A helical minibinder against a halobacterial potassium channel-like protein

The surface covered by this binder was a mostly helical patch on a potassium channel-like protein from Halobacteria, where exposed leucines lay among polar and charged side chains beside an acidic loop.

The target sequence, which may represent a single domain: MNSETVVIGGDGAVGEVLAGQLVGTSAAVVFLDEDERAVEHAAEAGADARVGDPSEAATLDREDIEEMGTAIVASQKDSHNLLVAQLLQLRRTERVIALVNDPKNVEAFTAAGIEPVSASTVLAGALDRQRRGAEIVETERSLGQETEEDTAKRHLEHEESTDDPKHERVRSDGAGVTCSAQRT

The starting binder, a helical design of 90 residues: QSLLTRLFEEVLKELSEELDDFSISEQAEIIREFRELAREHFEEELEELEEEDDEDEEELEELREEMVELLREKIQEYKEFREEMRERNR

Co-folded model of the target and the binder:
């Protein structure tokens, strides 16, 4: 069972929703949450859901967590996510991914060898893509196929609307964050 | 799973509420430093205990308590560092 994934939830719906989304995939998933209602919701979606306190060493032993290759810690409390993630690292889980709710904490998770997913960065990026999605599709549909090579010419012609006062998100690309996963 | 790993997890759980008083960055550093110190101070002795057919429960408990005190000392160092920084910023 080395390709299995455990999703650990708490305080909010991210873990429970993720567990439900993974049900229809090839990933074999166990969902663990101390909140019985979250477990019931994930089970109704078809997930293998179990009640337990992931900060207890006996819970991690009982649920065979260390036999799973990937763990995703997705509660609404960064301290809980950090604690549980580091417990999983001691159990030699091959990949530990953690939801990071306060973007100021991303470096701490990365420095600890945990793969962070910044909630605010991801949500902000998704909202911006929703706002811009019609723009991007419309540009590619109109003359988009050859404009891949002509982008410089169109760039020169579009200066009139670029000064709109846009609040630009810091690090909205996210690609730099994912490529910085250092291995020891 | 080694005794070191098991005791490390138990000790972190026991003191988790004290760790919650720190910023996430501080918690990550405290835990990393504790892990390094725990391996340095206890790994050989715990490996010897594992190799014996019967684990001496009293010795294991003594080592666990020593490990708890090691983490408490590390936590106290960070508390004192925070207090020093506050005085410097007055």
């Amino acid at each position: 069972m080395n390709s299995e994934t455990v999703v650990i939830g708490g305080d909010g719906a991210v873990g429970e929703v993720l567990a439900g989304q993974l049900v229809g995939t090839s990933a074999a998933v166990v969902f663990l949450d101390e909140d019985e209602r979250a477990v019931e919701h994930a089970a109704e979606a078809g997930a293998d859901a179990r009640v337990g306190d992931p900060s207890e060493a006996a819970t991690l032993d009982r649920e065979d967590i260390e036999e799973m290759g990937t763990a995703i810690v997705a509660s609404q409390k960064d301290s809980h996510n950090l604690l549980v993630a580091q417990l999983l690292q001691l159990r030699r889980t091959e990949r530990v991914i953690a939801l990071v709710n306060d973007p100021k904490n991303v470096e701490a998770f990365t420095a600890a060898g945990i793969e962070p997913v910044s909630a605010s960065t991801v949500l902000a990026g998704a909202l911006d893509r929703q706002r811009r999605g019609a723009e991007i599709v419309e540009t590619e549909r109109s003359l988009g196929q050859e404009t891949e090579e002509d982008t410089a010419k169109r760039h020169l012609e579009h200066e009139e609307s670029t000064d709109d006062p846009k609040h630009e998100r810091v690090r909205s690309d996210g690609a730099g964050v994912t490529c910085s996963a250092q291995r020891t | 799973q080694s005794l070191l790993t098991r005791l490390f997890e138990e000790v972190l759980k026991e003191l988790s509420e004290e760790l919650d008083d720190f910023s996430i960055s501080e918690q990550a550093e405290i835990i990393r430093e504790f892990r390094e110190l725990a391996r340095e101070h206890f790994e050989e002795e715990l490996e010897e205990l594992e190799e014996e057919d019967d684990e001496d429960e009293e010795e294991l408990e003594e080592l666990r308590e020593e490990m708890v005190e090691l983490l408490r000392e590390k936590i106290q160092e960070y508390k004192e560092f925070r207090e020093e920084m506050r005085e410097r910023n007055r």

In the starting model, the binder's first helix lay against target Ser55, Glu56, Leu87, Leu90 and Arg91. Its second helix ran from target Asp78, Ser79, Asn105 and Phe109 past Leu82 and Gln86 to Leu90. All structures and binding effects described here were computed, not measured.

Trial 1 made Gln1Glu/Leu12Met, at the binder's N terminus and in its first helix. With both in place, the binder was predicted to match the starting design. Gln1 had only grazed target Asp61 and Arg91, whereas the glutamate formed a salt bridge to Arg91 but also pressed against the like charge of Asp61. Met12 settled onto target Leu83, which the leucine had merely brushed, and binder Arg6 gained contact with target Ala57. The repulsion may have offset these gains, and neither mutation was kept.

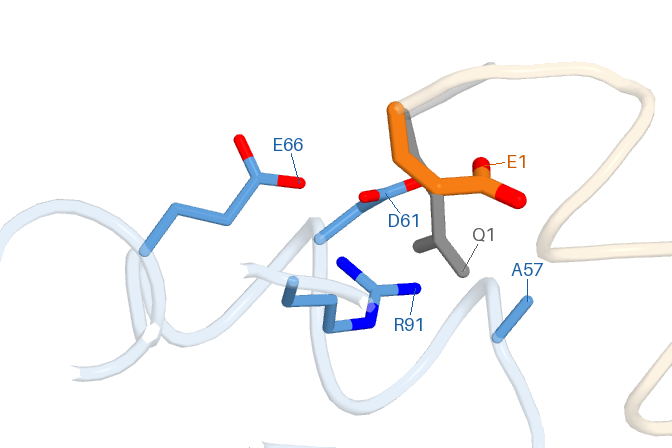
Gln1Glu, with the old binder laid onto the new pose, showing the old side chain in gray, the new one in orange, and target Ala57, Asp61, Glu66 and Arg91 in blue. Only one of the repeated predictions is pictured each time, with dashes for its possible hydrogen bonds; a bond that most other predictions lack is treated as absent in the text.

Trial 2 made Glu9Ala/Ser25Ala, in the first and second helices, and predicted binding strength was higher than for the starting design. Glu9 had rested on target Leu87 and formed a salt bridge with Arg91. Alanine gave up that bridge, kept Leu87 and added target Ala57. Position 25 stayed in glancing contact with target Ala108. A small nonpolar group may suit the space between Ala57 and Leu87 better than a carboxylate, although neither mutation was tested alone. Both were carried forward.

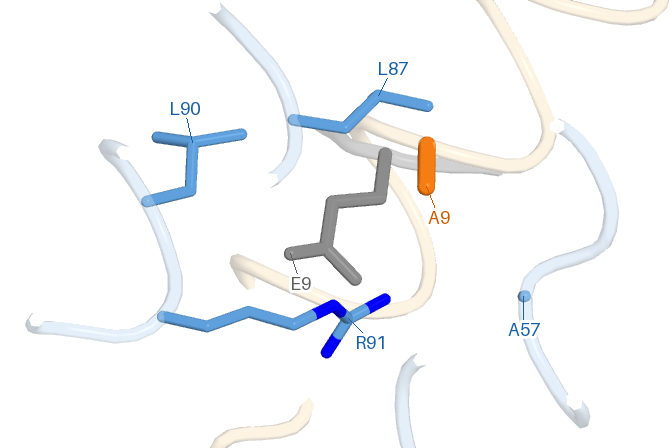
Glu9Ala beside target Ala57, Leu87, Leu90 and Arg91.

In trial 3, the calculations indicated that Ile24Met, in the second helix, disfavored complex formation relative to the best design so far. Ile24 had nestled among target Asp78, Ser79, Asn105 and Phe109, but the methionine variant could not be placed reliably on the target. Since methionine is also hydrophobic, the compact, branched shape of isoleucine probably mattered. Ile24 stayed.

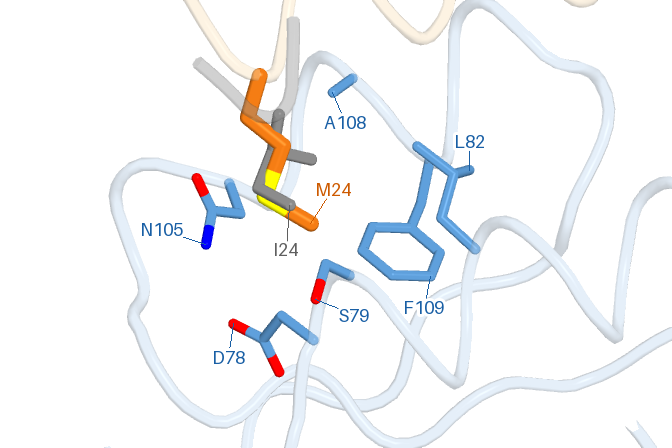
Ile24Met among target Asp78, Ser79, Asn105 and Phe109.

Trial 4 combined Arg6Val/Ile24Thr, and the binder was predicted to fall far short of the best design so far. Arg6, in the first helix, had only skimmed target Asp61 and Ala57, while Ile24 had been well seated. No dependable pose emerged to show new contacts. Threonine keeps the branching of isoleucine but is smaller and more polar, so poorer packing against target Phe109 is a plausible cause, though the valine may have contributed. The pair was dropped.

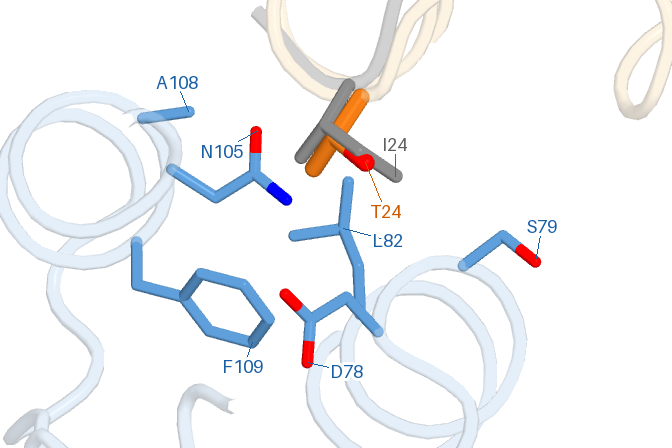
Ile24Thr with target Asp78, Ser79, Leu82, Asn105 and Phe109.

In trial 5, computed binding strength for the Arg6Glu variant was about level with the best design so far. The arginine's faint contacts gave way to a negative charge near target Asp61. That this reversal cost so little suggests a position at the rim, where water can screen charges. Arg6 was retained.

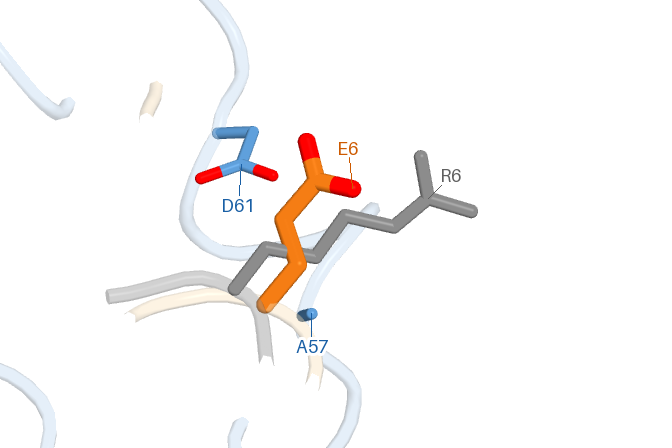
Arg6Glu near target Ala57 and Asp61.

Trial 6 made Thr5Val/Ile24Glu, which the calculations indicated strongly disfavored complex formation. Thr5, in the first helix, had leaned on target Leu90 and Arg91, and the variant's position on the target was too uncertain to interpret. Glutamate at 24 would bring a charge to target Phe109 and the already negative Asp78, a likely mismatch, but the effect of the valine was not separated from it. Both were discarded.

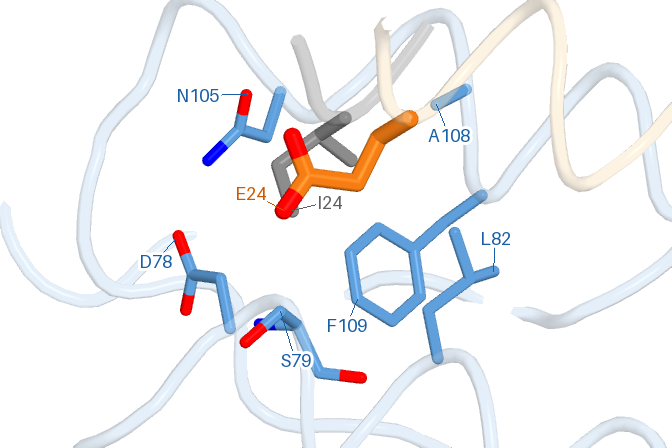
Ile24Glu alongside target Asp78, Ser79, Asn105 and Phe109.

With Arg6Leu/Asp20Glu in place in trial 7, the modelled binder appeared roughly to match the best design so far. Both positions lay in the first helix. Leu6 remained at the fringe of target Ala57 and Asp61, and Glu20, despite its extra methylene, met target Ser79 as lightly as the aspartate had. Little changed at the interface, and the pair was not adopted.

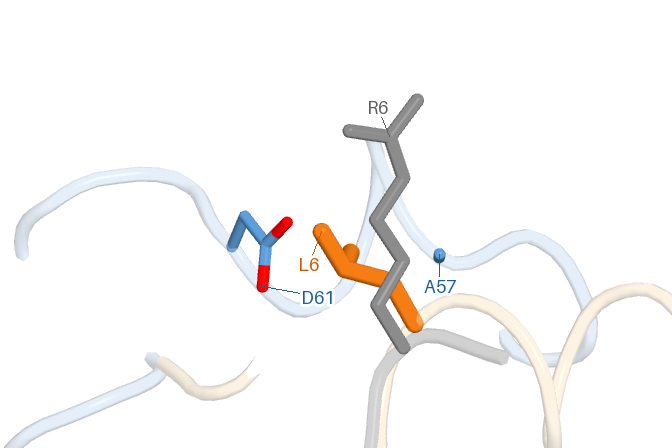
Arg6Leu next to target Ala57 and Asp61.

Trial 8 made Ala9Asp/Gln27Phe, and predicted binding strength was far lower than for the best design so far. Ala9 had sat against target Ala57 and Leu87, and Gln27, in the second helix, had just reached target Ser79 and Leu82. The variant gave no trustworthy bound arrangement. A carboxylate in a nonpolar spot, a bulky ring at 27, or both could have been responsible, and neither was kept.

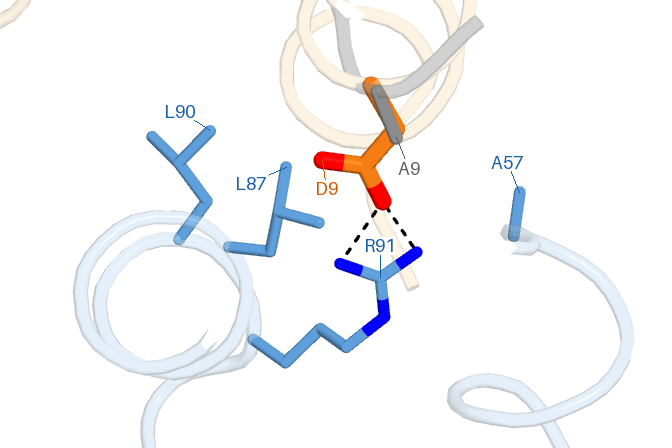
Ala9Asp with target Ala57, Leu87, Leu90 and Arg91.

In trial 9, Gln27Ser was calculated to disfavor complex formation. The shorter serine kept a faint contact with target Leu82 but no longer reached Ser79. So small a change does not fully explain the result, though glutamine may have offered useful polar cover at this edge. Gln27 remained.

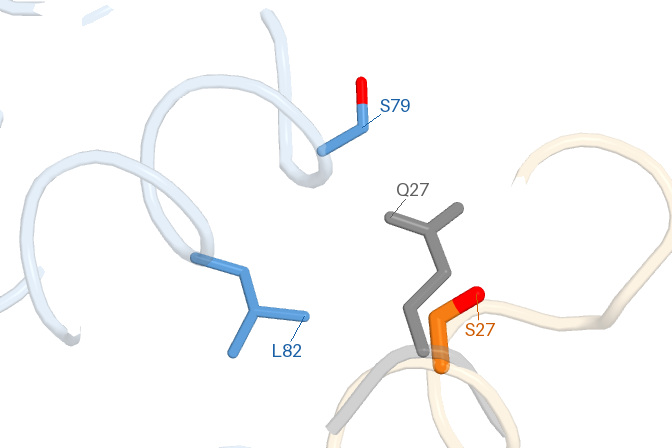
Gln27Ser beside target Ser79 and Leu82.

With Ala9Val in place in trial 10, the binder was predicted to underperform the best design so far. Valine still met target Leu87 but lost Ala57, and binder Thr5 came away from target Leu90. The branched side chain may have nudged the first helix out of position, and valine also favors helices less than alanine does. Nonpolar character alone seemed insufficient here, and Ala9 stayed.

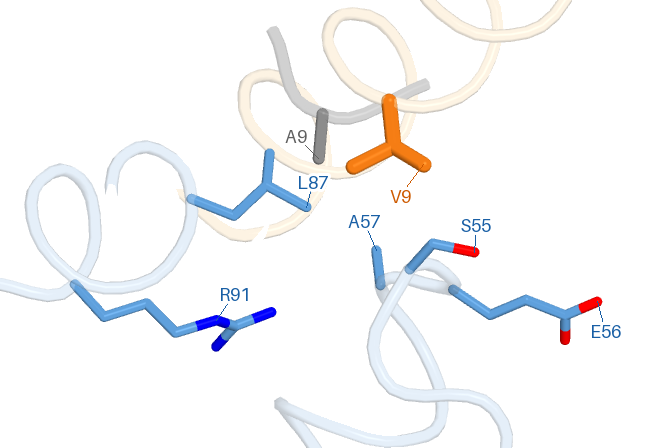
Ala9Val among target Ser55, Glu56, Ala57, Leu87 and Arg91.

Trial 11 made Phe8Gln in the first helix, and computed binding strength was far higher than for the best design so far. Both side chains lay against target Leu90, so the contacts do not explain the large gain. One possibility is that the slimmer, flexible glutamine could rest its methylenes on the leucine and turn its amide toward water, fitting more easily than a rigid ring. Gln8 was carried forward with Ala9 and Ala25.

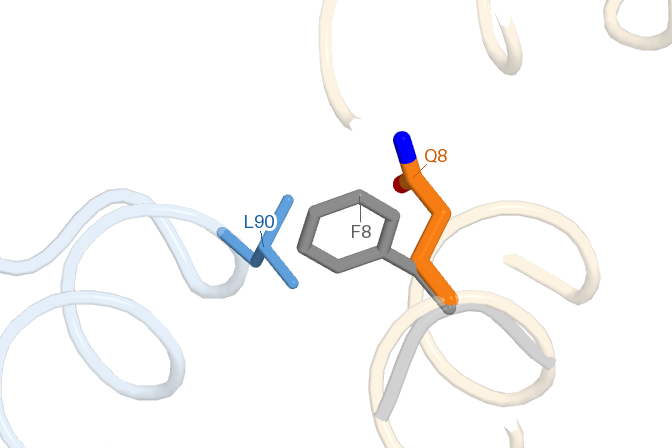
Phe8Gln beside target Leu90, with the old binder laid onto the new pose.

In trial 12, the calculations indicated that Gln1Pro favored complex formation. In the best design so far, Gln1 had made a hydrogen bond to target Arg91. Proline instead rested against target Asp61 and Glu66, and binder Arg35, in the second helix, gained a hydrogen bond to target Gln86. Proline is well tolerated just ahead of a helix, and unlike the glutamate tried earlier it brought no acidic side chain to this acidic corner, which may account for the benefit. Pro1 was kept.

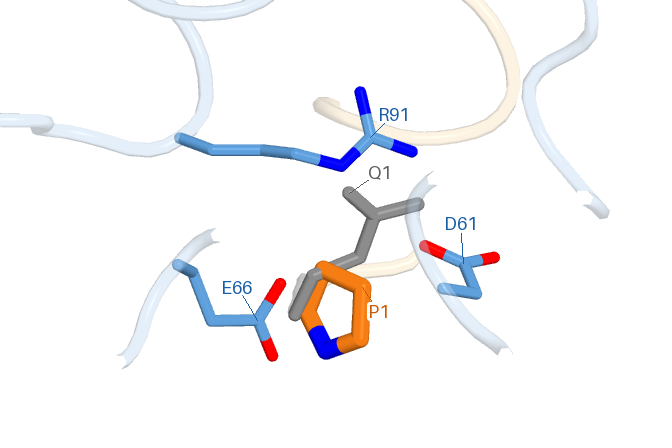
Gln1Pro near target Asp61, Glu66 and Arg91.

Trial 13 placed Glu87Ala in the binder's third helix, and the variant was predicted to perform about as well as the best design so far. Neither side chain made lasting contact with the target, consistent with a position outside the interface. The mutation was not retained.

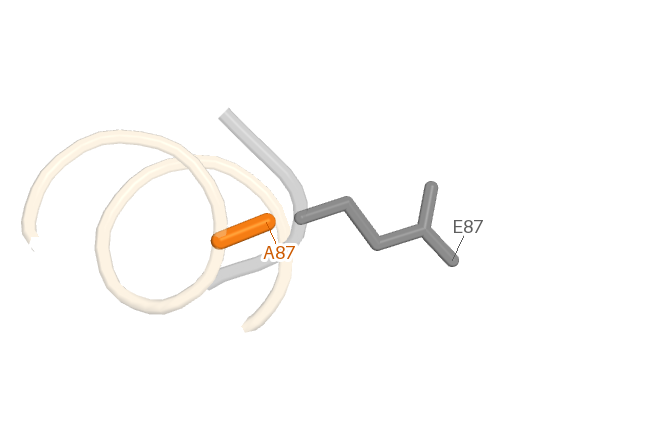
Binder Glu87Ala, with no target residue close enough to be drawn.

In trial 14, modelled binding strength for Glu14Ala/Arg64Lys, in the first and third helices, seemed level with the best design so far. Neither position engaged the target steadily before or after, so removing one charge and conserving the other had little apparent bearing on the interface. The pair was set aside.

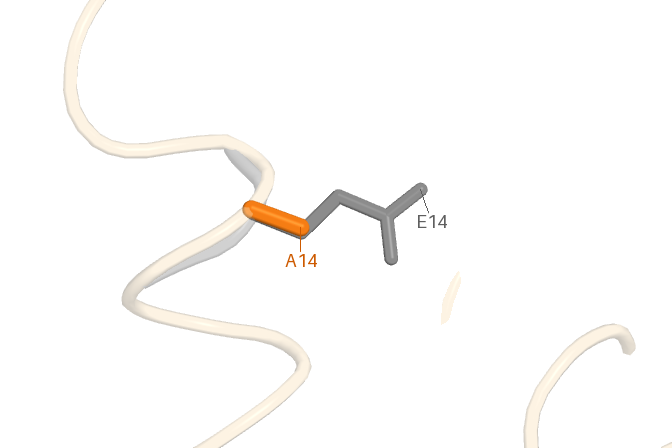
Binder Glu14Ala, shown without target residues because none lay near enough.

Trial 15 made Leu12Pro/Asp20Asn, both in the first helix, and the pair was calculated to disfavor complex formation strongly. By this stage Leu12 lay against target Leu87, and Asp20 made a hydrogen bond to target Ser79. Pro12 only grazed target Leu83, and Asn20 lost the hydrogen bond. Binder Arg35 also lost one to target Gln89. New contact between binder Ala9 and target Leu87, and a salt bridge from binder Lys13 to target Glu56, did not compensate. Proline in mid-helix lacks a backbone hydrogen bond donor and probably distorted this segment, though the asparagine may have shared the cost. Both were dropped.

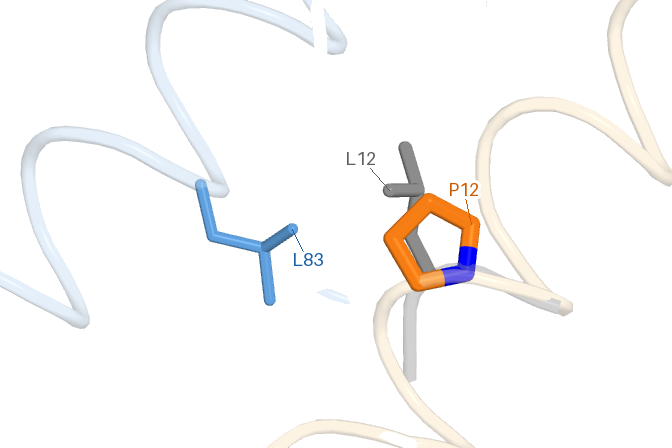
Leu12Pro near target Leu83, with the old binder laid onto the new pose.

With Lys13Ala/Gln27Trp in place in trial 16, the binder was predicted to fare far worse than the best design so far. Lys13 had reached from the first helix into the target's acidic loop, forming a salt bridge with Asp53, donating a hydrogen bond to Ser55 and lying along Glu56. Alanine kept only a trace of the Ser55 contact. Trp27 made fuller contact with target Ser79 and Leu82, but the hydrogen bonds from binder Asp20 to target Ser79 and from binder Arg35 to target Gln86 disappeared. Loss of the lysine and crowding by the indole are both credible causes, and neither mutation was kept.

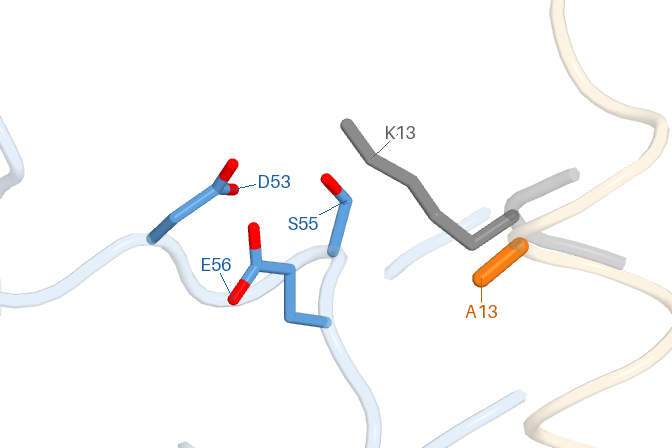
Lys13Ala beside target Asp53, Ser55 and Glu56.

In trial 17, predicted binding strength for the Gln8His variant was lower than for the best design so far. Histidine maintained contact with target Leu90, and binder Leu12 gained target Leu83, but binder Arg35 lost its hydrogen bond to target Gln86. Together with the phenylalanine result, this suggested that a flexible amide suited position 8 better than an aromatic ring, even a polar one. Gln8 stayed.

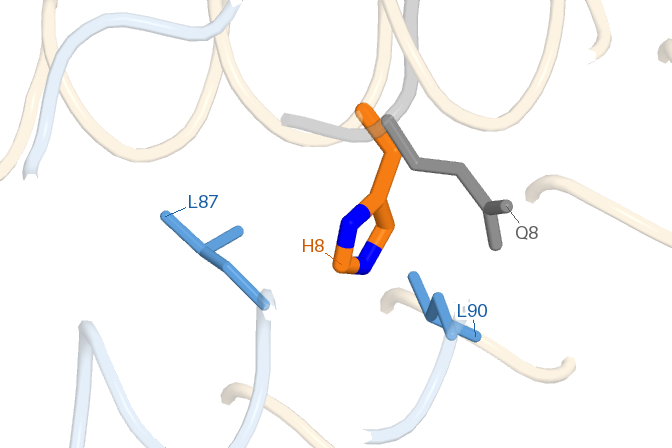
Gln8His with target Leu87 and Leu90.

The best design overall came from trial 12 and carried Gln1Pro/Phe8Gln/Glu9Ala/Ser25Ala. It was predicted to bind far better than the starting design, and its interface was modelled with confidence.

Its sequence: PSLLTRLQAEVLKELSEELDDFSIAEQAEIIREFRELAREHFEEELEELEEEDDEDEEELEELREEMVELLREKIQEYKEFREEMRERNR

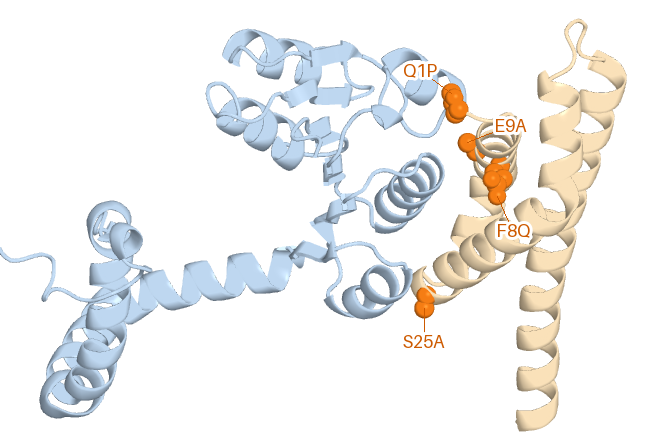
The final complex, with the target in pale blue, the binder in pale orange, and the side chains that differ from the start as orange spheres.

Along the binder's first helix, the predictions favored Thr5 against target Leu90 and Arg91, a flexible glutamine at 8 beside Leu90, a small alanine at 9 against Ala57, and leucine at 12 on Leu87, with proline at the N terminus. The polar links ran from binder Lys13 to target Asp53 and Ser55, and from binder Asp20 to target Ser79, although positions 5, 12, 13 and 20 were changed only in pairs. On the second helix, the predictions favored a branched hydrophobic isoleucine at 24 near target Phe109, and glutamine at 27. Binder Ala28 on target Leu82, Ile31 on Gln86, and Arg35 hydrogen bonded to Gln86 and Gln89 completed the interface but were never varied.

Binder positions 6, 14, 64 and 87 appeared tolerant of change, and a salt bridge to target Arg91 seemed dispensable. The predictions argued against replacing Ile24, placing a ring at 8, enlarging Ala9 or shortening Gln27 and, on the less direct evidence of paired mutations, against aromatic bulk at 27, proline within the first helix, and removing the positive charge that faced the target's acidic loop.